The starting design is a 70-residue minibinder modelled against a bacterial VapC family toxin from a type II toxin-antitoxin system. Binder residues in one short strand pair with target strands, the following loop lies along the target's C-terminal tail, and two later strands cover a helical face. All structures and binding changes here are computational predictions, not laboratory observations.

Target sequence: MCSPDAYLSAVTLGEIQAGIELTREQDPGKAEEIEAWLELVAGAYNVLPMDAATFRAWARLMHRKSDTLYEDAMIAATAKVHGLTVATRKVSDFNAIGLEVFNPFAPA

Starting binder: GRDVRLLGPAVLSRDPPALRVAFPEELDRAAERALRERTAVAFDADGARYLVIPTRSGDDFVVLRRPLPQ

The two are predicted to dock like this:
Amino acid sequence: MCSPDAYLSAVTLGEIQAGIELTREQDPGKAEEIEAWLELVAGAYNVLPMDAATFRAWARLMHRKSDTLYEDAMIAATAKVHGLTVATRKVSDFNAIGLEVFNPFAPA
Amino acid sequence: GRDVRLLGPAVLSRDPPALRVAFPEELDRAAERALRERTAVAFDADGARYLVIPTRSGDDFVVLRRPLPQ
């Protein structure tokens, strides 16, 4: 269940919005439905913005890394400055940034 | 219900094992379609609706889950 210990990076909301825009190109009604659900998500989670300290952490993580990792590194930096663990299925992408993550989709 | 749950690409937590989830078997196919077609795919399972949304990266997706009304 969603709990008070569940946090989202603001970057994740941006990633969802980008997916909504791809969907809008093909099905505007579905895009509107997803946007309504996203509003509920944004109100239900503790959403963490990025401040200057977080962007400095991001730059340290990104040193000599591929630009394809920008968003994942922003999420990783947010987790680091708040002492949180990233829970994701993208284990290898975050390992490439030097971060160990928890995969909540793996069997127990 | 009214609760929408985000199930990836990433949630941040102090207690990551509390976030462990089991997905319905339809999810893998829906995710493959969403990534291939670059558009959201919806399916219903176990009394809930799932919306699978590809991200711009093209190799990942986000899942929203909402219980269906009775």

Each design mutates the current lead, the best binder so far.

## Design 1: F23H+I53V

Binder loop residue F23 rests on target F105, while strand residue I53 meets target G19 and I34. Is F23H+I53V beneficial, detrimental or neutral?

Prediction: Neutral, so the start remains the current lead. V53 keeps both contacts. H23 lets go, but binder L27 and F61 now reach target F105, which may compensate.

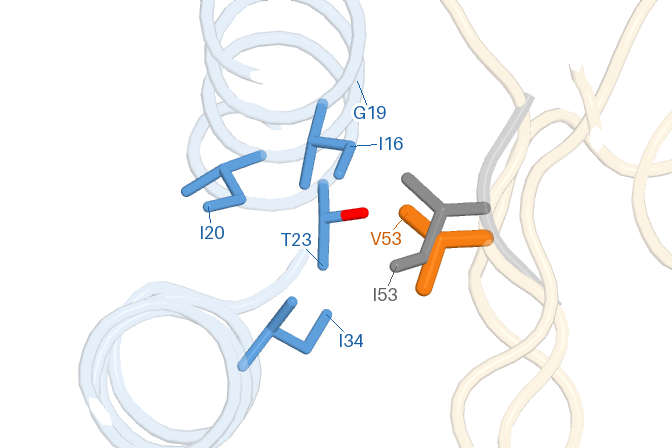
I53V near target G19 and I34, with the old side chain gray, the new one orange and target residues blue. Dashes in these pictures mark polar contacts in a single prediction; a bond that most other predictions lack is treated as absent in the text.

## Design 2: R14E+P16I+R49T

Binder R14 hydrogen-bonds to target Y7 and touches L84, binder P16 meets target T85 and F102, and binder R49 lies against target W37. Would R14E+P16I+R49T bind less well than the current lead?

Prediction: Yes, less well. The variant has no reliable modelled placement, so contacts cannot show which mutation is responsible.

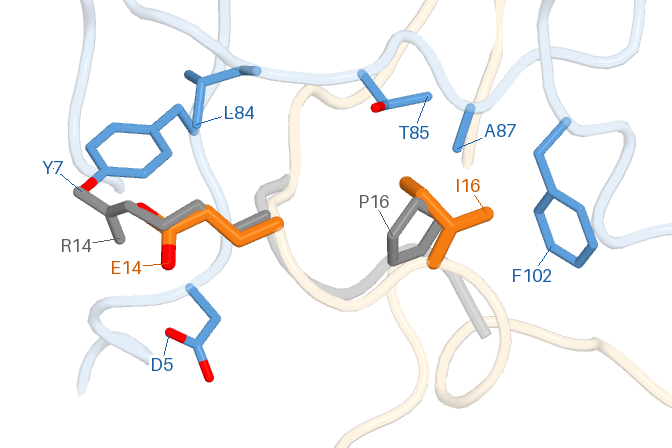
R14E and P16I with target Y7, L84, T85 and F102.

## Design 3: L12F+P17E+L51F

On the binder's pairing strand, L12 sits in a pocket of target Y7, T78, A79, L84 and V86. Binder P17 touches target F102, and binder L51 touches target W37. Does L12F+P17E+L51F affect binding?

Prediction: It seems to: binding improves greatly, making this the current lead. F12 additionally reaches target L8, S9, L48 and I75, F51 adds target K30, E33 and I34, and E17 keeps its predecessor's contact. The larger rings plausibly fill nonpolar space better, though no mutation is tested alone.

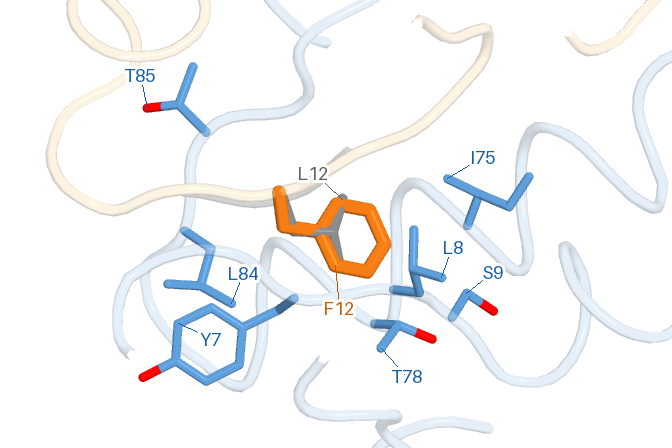
L12F among target Y7, L8, S9, I75, T78 and L84.

## Design 4: E17W

Binder loop residue E17 lies against target F102. Does E17W improve affinity?

Prediction: No, affinity drops. W17 still touches only target F102, and binder V11 loses target L8. The extra bulk apparently finds nothing more to grip.

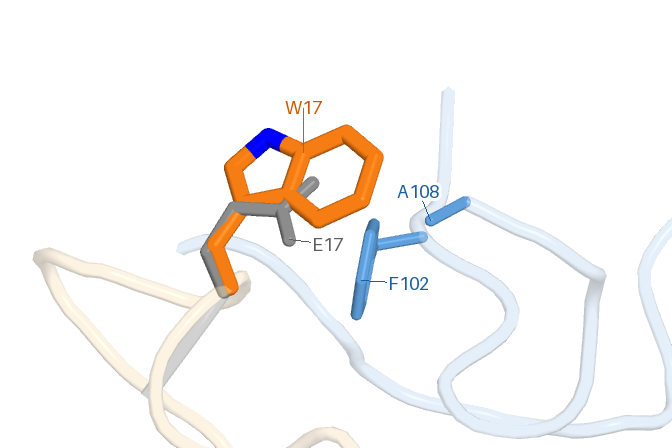
E17W beside target F102 and A108.

## Design 5: F23D

Binder F23 sets its ring against target F105. Would one expect F23D to bind less well than the current lead?

Prediction: Yes, weaker binding is expected. D23 has no lasting contact, and binder V11 loses target L8, although binder A10 gains target T12. Histidine gave up the same ring contact in design 1 without a net penalty, so the negative charge or a lack of compensation may matter here.

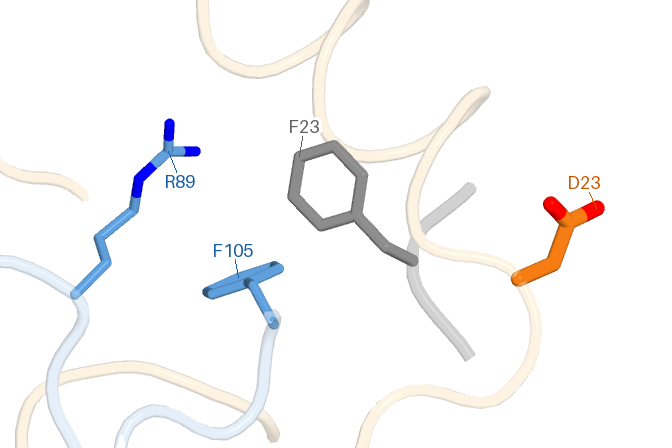
F23D near target R89 and F105.

## Design 6: D28E

D28, in the binder's helix, has no consistent target partner. True or false: would D28E cost some binding?

Prediction: True, binding weakens. E28 finds no partner either, and binder V11 slips off target L8. The contacts offer no clear explanation.

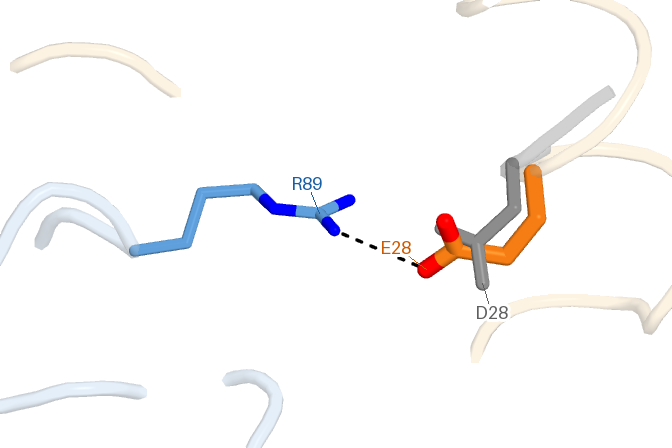
D28E with target R89.

## Design 7: R14K

Binder R14, just past the pairing strand, leans on target Y7 and hydrogen-bonds to it. Which label fits R14K: beneficial, detrimental or neutral?

Prediction: Neutral, and arginine stays. K14 trades target Y7 for L84, suggesting that another long, positive side chain can manage without that hydrogen bond.

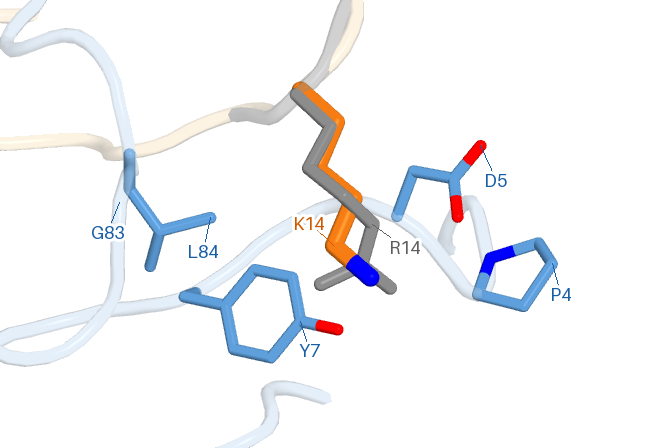
R14K near target D5, Y7 and L84.

## Design 8: A10T+L64V

Binder A10, just before the pairing strand, touches target I75, and binder L64 rests on target W37. Would A10T+L64V bind less well than the current lead?

Prediction: Yes, far less well. T10 adds target V86 and T88, hydrogen-bonding to the latter. V64 keeps target W37, but binder V4 loses it. Threonine may crowd a tight spot, or the shorter valine may cover the tryptophan poorly.

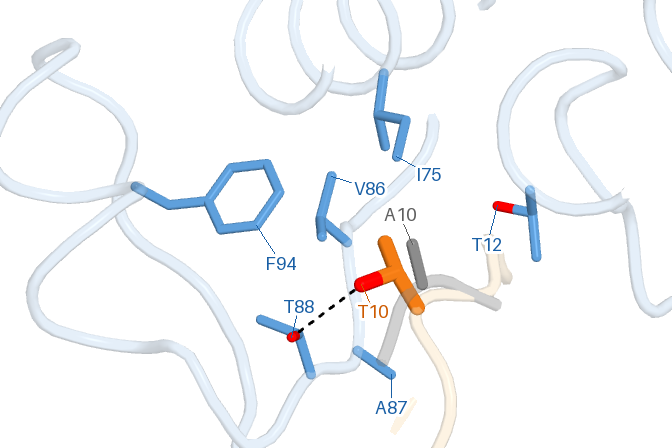
A10T among target I75, V86 and T88.

## Design 9: V11A+A18E+E37D

Binder V11 touches target L8 and pairs with the backbone of target A87. Binder A18 has no regular partner, and the backbone of binder E37 bonds to target Q26. Does V11A+A18E+E37D affect binding?

Prediction: It doesn't appear to, and the current lead stands. A11 loses target L8 and E18 approaches the like-charged target D5. Both backbone bonds survive, which may explain the tolerance.

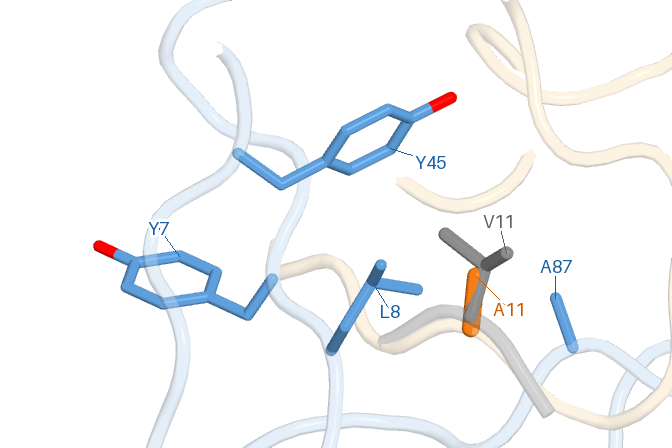
V11A near target L8 and A87.

## Design 10: L19Y+P54I

Binder loop residue L19 only grazes target A87 and P104, as strand residue P54 does target G19 and L22. Does L19Y+P54I improve affinity?

Prediction: No, affinity drops sharply. Y19 reaches target A6 and I54 settles on target L22, but binder A10, V11 and R14 lose their packing against target I75, L8 and Y7, respectively. The new contacts may come at the expense of the fit around the pairing strand.

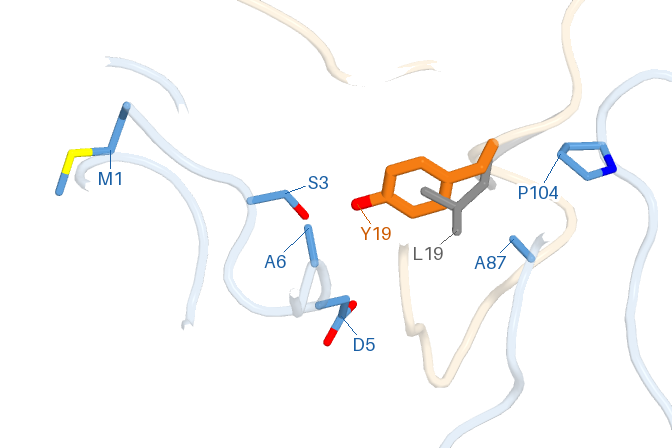
L19Y among target A6, A87 and P104.

## Design 11: T39A+D59R

In the binder's loops, T39 brushes target T23 and Q26, while D59 holds no stable contact. Would one anticipate weaker binding from T39A+D59R?

Prediction: No, better binding is anticipated, and this becomes the current lead. A39 remains peripheral, while R59 reaches target T68. Its length and positive charge may suit a region containing target D93, though the alanine could also contribute.

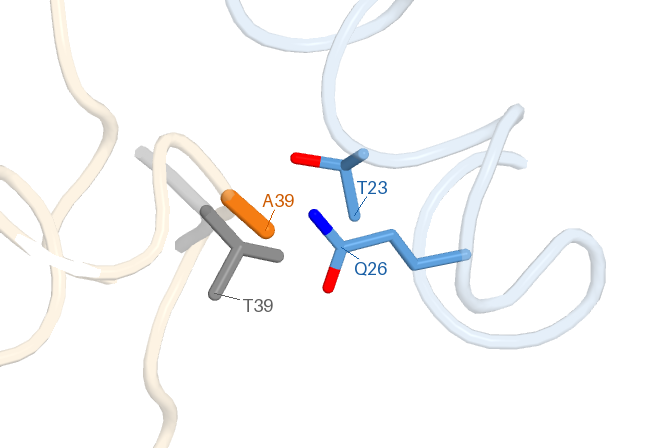
T39A beside target T23 and Q26.

## Design 12: F12L+L19Y

Binder F12 fills the pocket between target Y7 and I75, and binder L19 skims target A87 and P104. True or false: would F12L+L19Y cost some binding?

Prediction: False, binding is retained, and the current lead is unchanged. L12 gives up target L8, S9, L48 and I75, while Y19 touches target A6 and hydrogen-bonds to its backbone. Either tyrosine offsets the loss or the smaller pocket residue costs little.

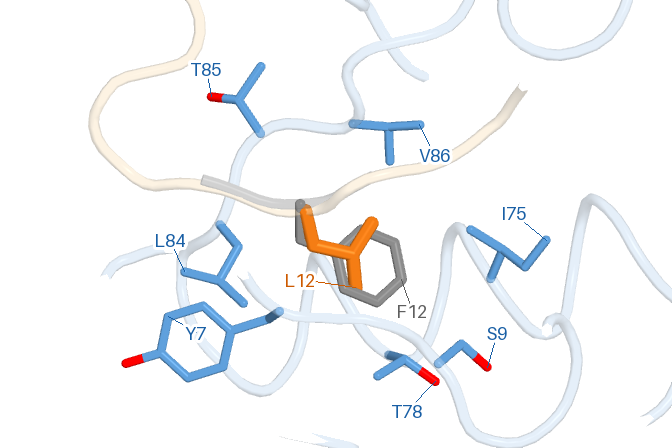
F12L among target Y7, S9, I75 and V86.

## Design 13: F12L+R20S

Binder F12 occupies that pocket, while binder R20 lies across target F102 and A108 and bonds to the backbone of target A106. Is F12L+R20S beneficial, detrimental or neutral?

Prediction: Strongly detrimental. L12 sheds the same contacts as before, and S20 hardly reaches the target's tail. Comparison with design 12 points toward the lost arginine, although Y19 is also absent.

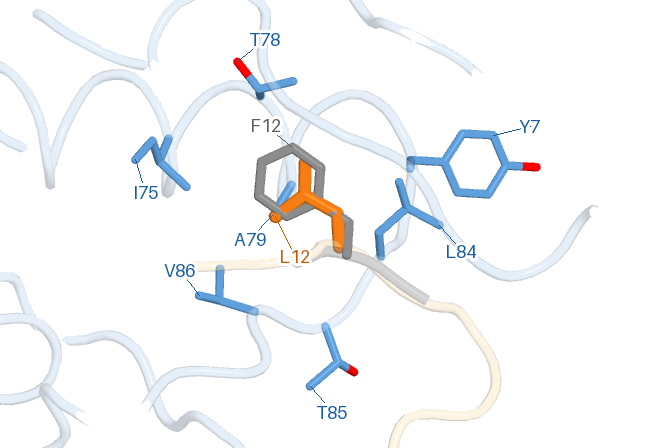
F12L with target Y7, T78, A79 and L84.

## Design 14: F12L+R14E+R20I

Binder F12 sits in the pocket, binder R14 contacts target Y7 and L84, and binder R20 holds the target's tail. Would F12L+R14E+R20I bind less well than the current lead?

Prediction: Yes, far less well, with no dependable bound arrangement. Both designs containing R14E end this way, perhaps through repulsion from target D5, but neither isolates it.

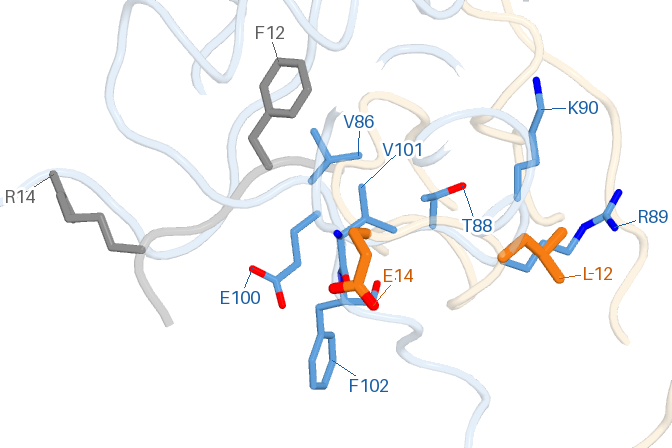
F12L and R14E, with the variant laid onto the earlier design's pose, shown with target V86, T88, R89 and F102.

## Design 15: R49K

Binder strand residue R49 forms a salt bridge with target E33 and lies against target W37. Does R49K affect binding?

Prediction: It seems to: binding improves, giving a new current lead. K49 keeps both interactions, while binder S13 and R14 gain hydrogen bonds to target D5. Lysine may fit more comfortably, but the local contacts do not explain the gain.

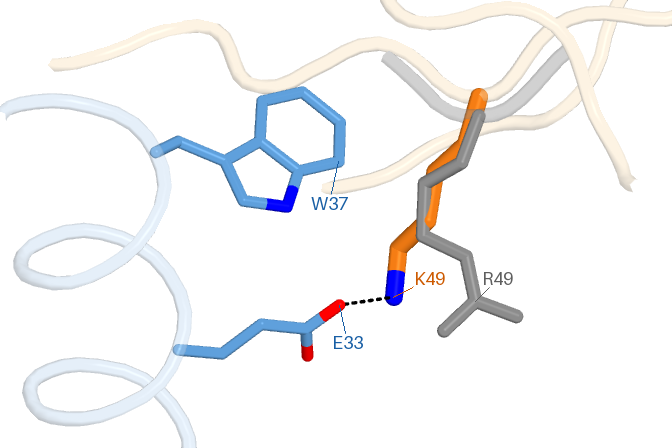
R49K beside target E33 and W37.

## Design 16: R66E

R66, on the binder's last strand, also rests on target W37. Does R66E improve affinity?

Prediction: No, affinity is steady, and arginine stays. E66 keeps that contact, suggesting that the side chain's carbon stretch matters more here than its charge.

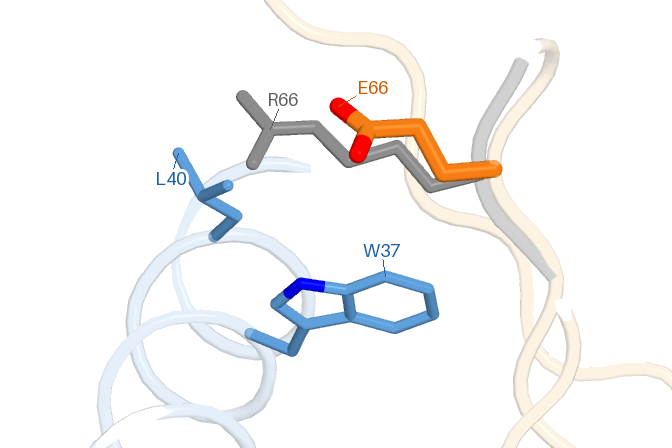
R66E near target W37 and L40.

## What the predictions favor

The best binder is design 15, carrying L12F+P17E+T39A+R49K+L51F+D59R and predicted to bind far better than the start.

Final binder: GRDVRLLGPAVFSRDPEALRVAFPEELDRAAERALRERAAVAFDADGAKYFVIPTRSGRDFVVLRRPLPQ

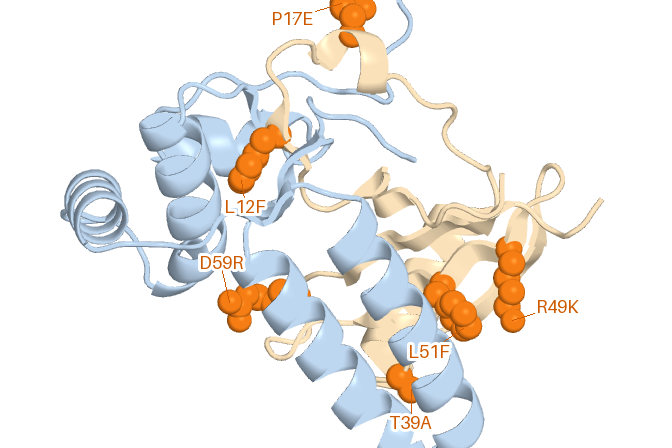
The final complex, with the target pale blue, the binder pale orange and side chains that differ from the start as orange spheres.

The predictions favor backbone pairing through binder positions 11 to 13, with a large hydrophobic residue at 12 in the pocket beside target Y7. Phenylalanine reaches further, though leucine works alongside binder Y19. Around target W37, the favored binder has an aromatic at 51, leucine at 64 and lysine at 49 bridging to target E33, while position 66 accepts either charge.

Along the target's tail, the models favor keeping binder P16, the long R20 and a ring at 23. They also favor a positive side chain at binder 14, and R59 together with A39.

In the binder, they argue against tryptophan at 17, aspartate at 23 and glutamate at 28. On the less direct evidence of combined mutations, they also disfavor an acid at 14, replacing R20, and the pairs A10T+L64V and L19Y+P54I, whose added local contacts come with much weaker predicted binding.